Minibinder variants against a Lachnospiraceae heme-binding protein

The target is a heme-binding protein from Lachnospiraceae.

Target sequence: MRKEDSMEDKQISDQIAAAVASRLREICRVDLAVAKRLTATIEQYCREQGLNAVIAVCNPKGNPIAVHVMDGAFLLSYDVAVKKAYTAAAVKMSTMELNALAQPGGTFYGIDRADGGRIVILGGGVPLKAGDRIVGALGISGGTAEQDDAAARYGAAALAQIWQESL

Starting binder sequence: SDDDDEGLSDEERRERRERRRRIAEILEKAFGGKIDTPEELEAAIQEAMKQLILAGLFDSDYDFLIEALRKKILKAIKRIRAVAAQ

All structures and binding effects here are computed rather than measured, and may be mistaken.

The first variant makes the change L52V in the binder's second helix, where Leu52 rests against target Leu24. It scores far below the starting design, which remains the incumbent. No reliable binding pose emerges. Valine is shorter and less suited to helices, so it may fall short of the target or unsettle this helix.

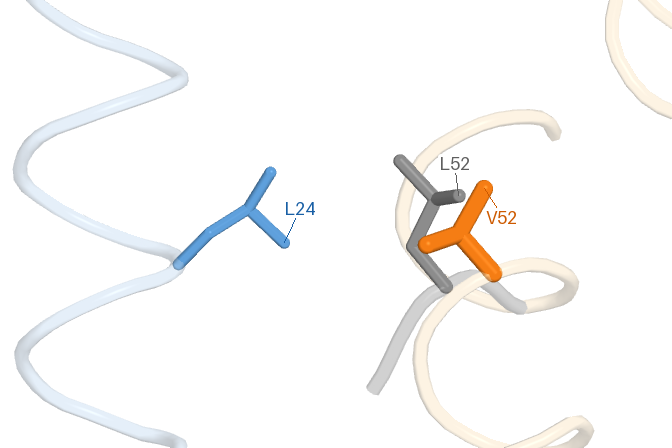
L52V beside target Leu24, with the old side chain in gray, the new one in orange and the target in blue. Dashes in these pictures mark polar contacts in a single prediction; the discussion ignores those that don't recur across predictions.

The next variant combines I53W, L54Y and L69I. Binder Ile53 touches target Leu24, Ile27, Trp163 and Leu167; binder Leu54 meets target Ala160, Trp163 and Gln164 and shares a backbone hydrogen bond with Gly131; binder Leu69 covers target Ala17 and Val20. The calculation strongly disfavors the combination, and its placement is uncertain. The two aromatic rings may overcrowd the site, though no single change can be blamed.

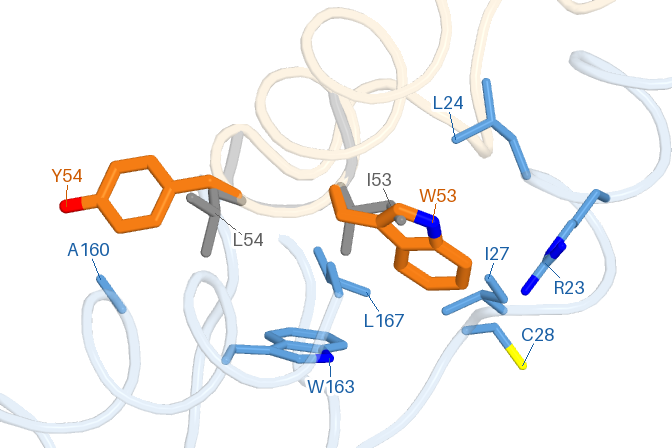
I53W and L54Y overlaid on the earlier pose, near target Leu24, Ile27, Trp163 and Leu167.

I53M, F58N and R70K come together. Binder Ile53 occupies that hydrophobic patch, binder loop residue Phe58 touches target Leu24, Arg25, Ile27, Cys28 and Arg133, and third-helix Arg70 touches target Ser13 and forms a salt bridge with Asp14. The variant scores above the start and becomes the incumbent. Methionine keeps isoleucine's partners, asparagine hydrogen-bonds to the backbone of target Asp132, and lysine lies against target Asp14, with a backbone hydrogen bond to Ser13. The new loop contact may help, but its effect is not isolated.

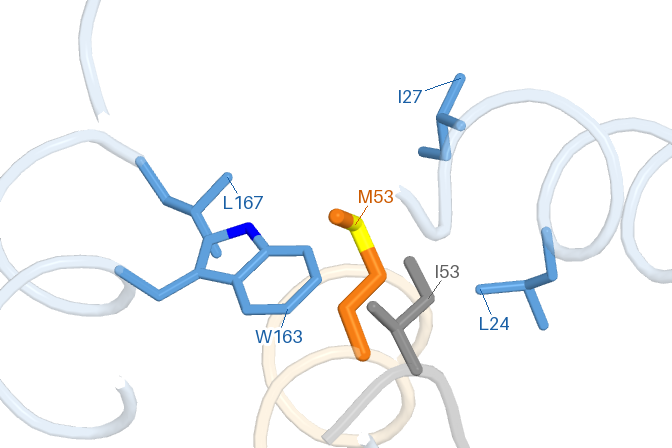
I53M among target Leu24, Ile27, Trp163 and Leu167.

L69F and K70H alter neighbors in the binder's third helix, the leucine over target Ala17 and Val20 and the lysine by target Ser13 and Asp14. This pair scores below the incumbent. Phenylalanine keeps the same partners, while histidine reaches target Lys10 and hydrogen-bonds to Ser13 and the Asp14 backbone. These contacts do not readily explain the drop.

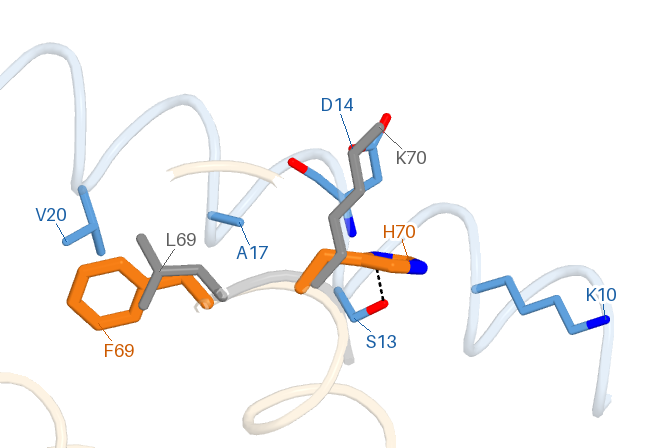
L69F and K70H with target Lys10, Ser13, Asp14, Ala17 and Val20.

Another variant carries L57Q, N58R and Y62D. In the binder, Leu57 only grazes target Leu24 and residues 130 to 133, Asn58 bonds to target Asp132, and Tyr62 lies on target Ala21 and Arg25. The set is heavily disfavored by the calculation, with no dependable pose. Lost nonpolar packing or a disturbed binder loop could be responsible.

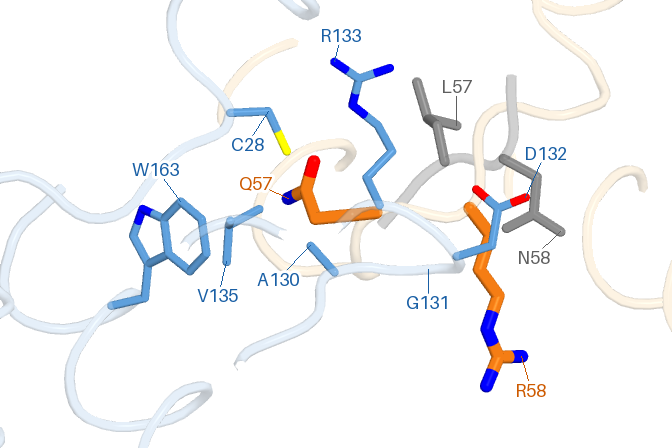
L57Q and N58R overlaid on the earlier pose, near target Ala130, Gly131, Asp132 and Arg133.

L54V shortens a second-helix side chain that touches target Trp163, Gln164 and Leu167. It scores about level with the incumbent and is not carried forward. Valine reaches the same residues, suggesting that a smaller nonpolar group suffices here.

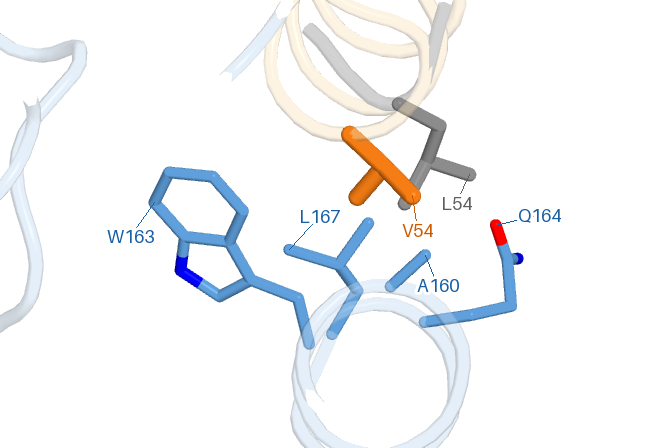
L54V beside target Ala160, Trp163, Gln164 and Leu167.

M53E replaces the binder methionine lying among target Leu24, Ile27, Trp163 and Leu167. The result falls far below the incumbent. Glutamate loses target Leu24 but stays against the others, probably paying to shed water from its charge in nonpolar surroundings.

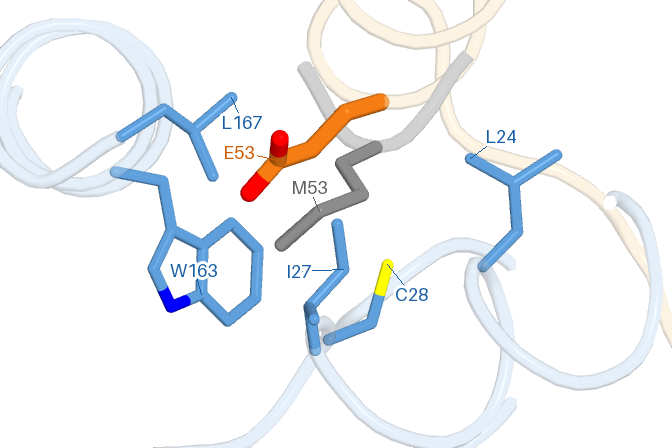
M53E among target Leu24, Ile27, Cys28, Trp163 and Leu167.

R81D reverses a charge late in the binder's third helix, where arginine forms a salt bridge with target Asp9. The calculation has no clear preference, and the incumbent stays. The new aspartate sits close to target Asp9 despite their like charges, while binder Asp59 gains a salt bridge with target Arg25. That gain may compensate, or water may screen the repulsion.

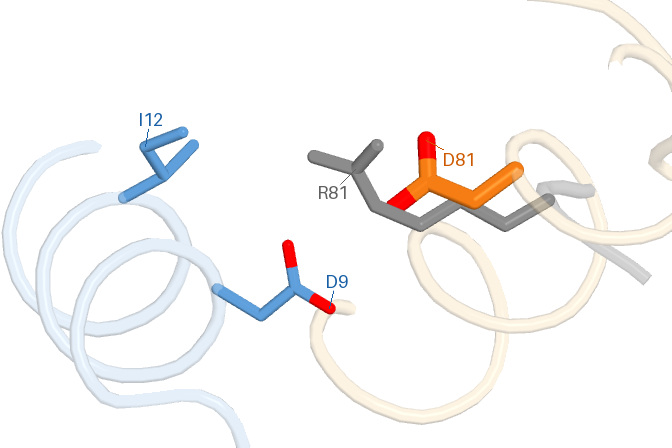
R81D near target Asp9 and Ile12.

N58T changes the binder loop residue that hydrogen-bonds to the backbone of target Asp132. Strongly favored by the calculation, it becomes the incumbent. Threonine touches the same aspartate without that bond. Elsewhere, binder Met49 gains target Leu167, binder Met53 gains target Cys28, and binder Lys50 makes a backbone hydrogen bond with target Gln164. The benefit may come from how the second helix settles.

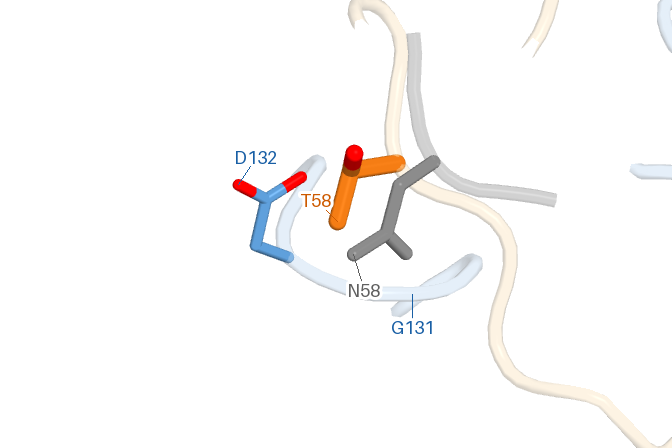
N58T beside target Gly131 and Asp132.

Q46E and K70R follow. Binder Gln46, in the second helix, just brushes target Leu167, and binder Lys70 touches target Asp14 and Ala17. The variant scores far below the incumbent. Glutamate finds no lasting partner, and although arginine restores the salt bridge with target Asp14, the second helix loses the contacts it has just gained. That loss may outweigh the bridge, but which change causes it is unclear.

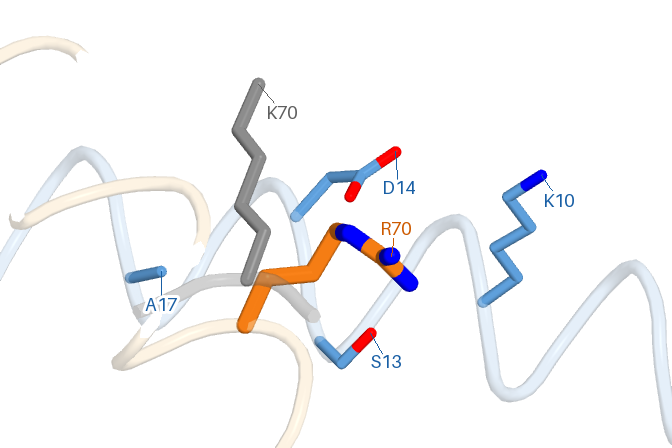
K70R with target Lys10, Ser13, Asp14 and Ala17.

M53I restores the starting residue where methionine now touches target Leu24, Ile27, Cys28, Trp163, Gln164 and Leu167. It scores above the incumbent and replaces it. Isoleucine gives up target Ile27 and Cys28 and picks up Ala160. Its stiffer, branched side chain may fit this nonpolar patch with less loss of flexibility, which suggests that I53M was a passenger in the earlier gain.

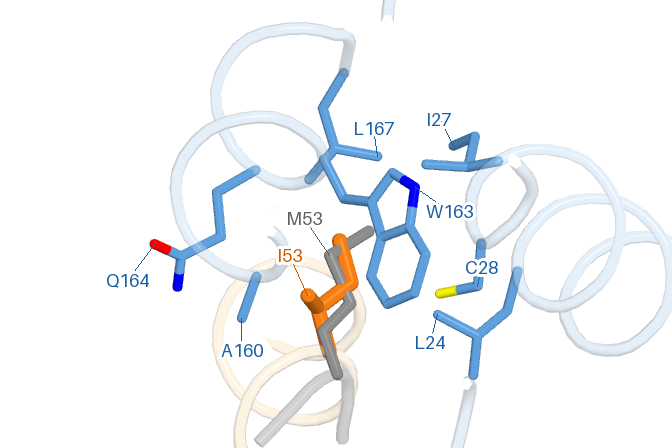
M53I amid target Leu24, Ile27, Cys28, Ala160, Trp163, Gln164 and Leu167.

K70Q removes the charge from the binder lysine resting on target Asp14. The two designs score about the same, and lysine is retained. Glutamine touches target Ser13 and Asp14 and hydrogen-bonds to the serine, so a positive charge appears optional here.

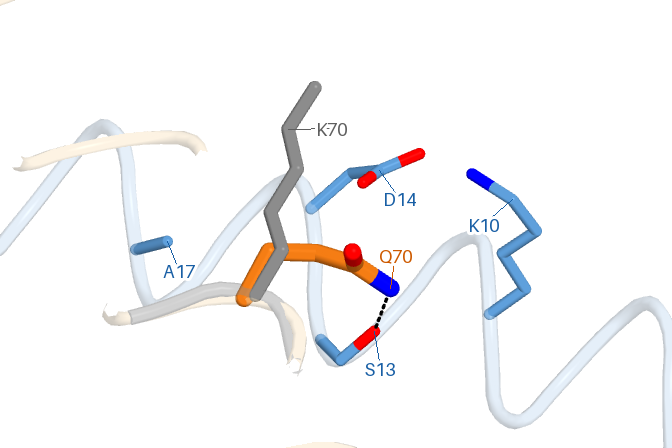
K70Q with target Lys10, Ser13, Asp14 and Ala17.

I53N, T58H and L74N change the binder's isoleucine between target Leu24 and Trp163, its threonine on target Asp132 and its leucine on target Asp9. The calculation disfavors this variant by a wide margin. Histidine hydrogen-bonds to target Asp132, but both asparagines make only glancing contact. Lost hydrophobic packing is a likely cause, consistent with M53E, though the changes are not separated.

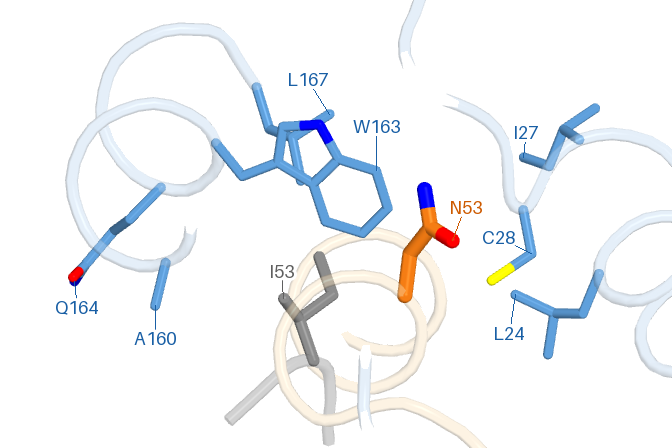
I53N near target Leu24, Ile27, Cys28, Trp163 and Leu167.

K50R is paired with T58N. Binder Lys50 touches target Gln164 and Leu167, with a backbone hydrogen bond to the former, and binder Thr58 touches target Asp132. The pair is favored by the calculation and becomes the incumbent. Arginine keeps both partners without the bond, and asparagine again bonds to the backbone of target Asp132. Binder Ile53 also gains target Cys28, and binder Asp59 settles against target Arg133. Since threonine was strongly preferred earlier, either arginine supplies the gain or the loop's preference depends on its surroundings.

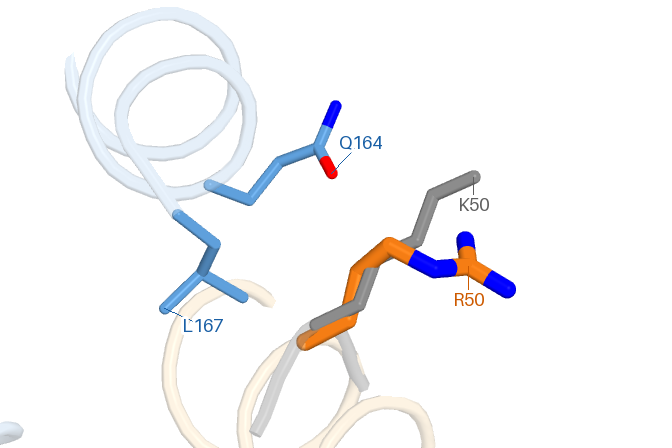
K50R beside target Gln164 and Leu167.

D59A, K70V and R81K all fall in the binder's third helix. The aspartate forms a salt bridge with target Arg133, the lysine rests on target Asp14, and the arginine pairs with target Asp9. Together they score far below the incumbent. Alanine makes a backbone hydrogen bond with target Asp132, valine meets target Ser13, Ile16 and Ala17, and the new lysine has no stable contact. Both bridges disappear, and binder Met49 and Ile53 lose some packing, so several losses may add up.

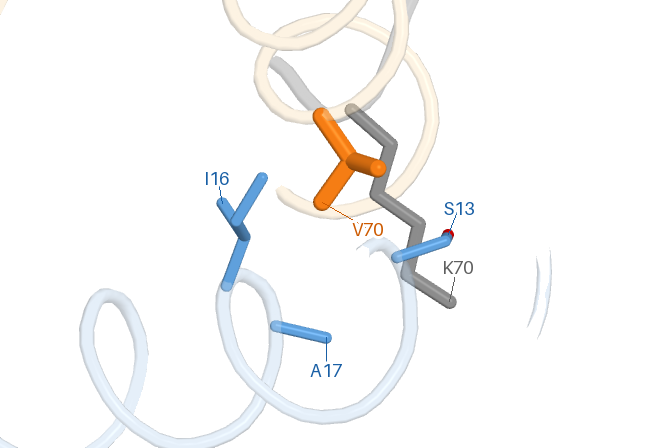
K70V near target Ser13, Ile16 and Ala17, with the old binder overlaid on the new pose.

The best design overall is the incumbent produced by K50R and T58N. It differs from the start by K50R, F58N and R70K, scores far above it, and has a confidently predicted interface.

Final binder sequence: SDDDDEGLSDEERRERRERRRRIAEILEKAFGGKIDTPEELEAAIQEAMRQLILAGLNDSDYDFLIEALKKKILKAIKRIRAVAAQ

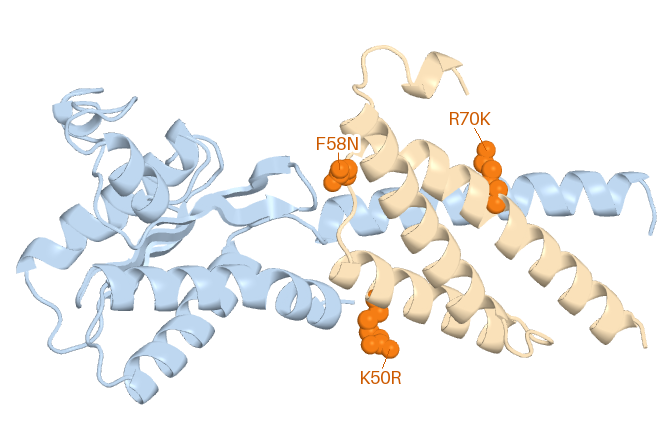
The final complex, with the target in pale blue, the binder in pale orange and side chains that differ from the start as orange spheres.

The predictions favor a nonpolar face on the binder's second helix, where Met49, Leu52, Ile53 and Leu54 cover the target surface around Leu24, Ala160, Trp163 and Leu167. Position 53 does best with isoleucine, accepts methionine and fares badly with glutamate. Valine is tolerated at 54 but strongly disfavored at 52. Beside this face, the best design places Arg50 against target Gln164 and Leu167, and a small polar residue at loop position 58 suits target Asp132, with the choice of asparagine or threonine unresolved.

Along the binder's third helix, favored designs keep Tyr62, Ile66, Leu69, Ile73, Leu74 and Ile77 against the target helix from Asp9 to Arg25, and binder Asp59 paired with target Arg133, although none of these is tested alone. Binder position 70 accepts lysine or glutamine, and the salt bridge at 81 appears dispensable. The predictions argue against putting charge into the hydrophobic patch and, less directly, against crowding it with aromatic rings or trading nonpolar packing for extra polar bonds.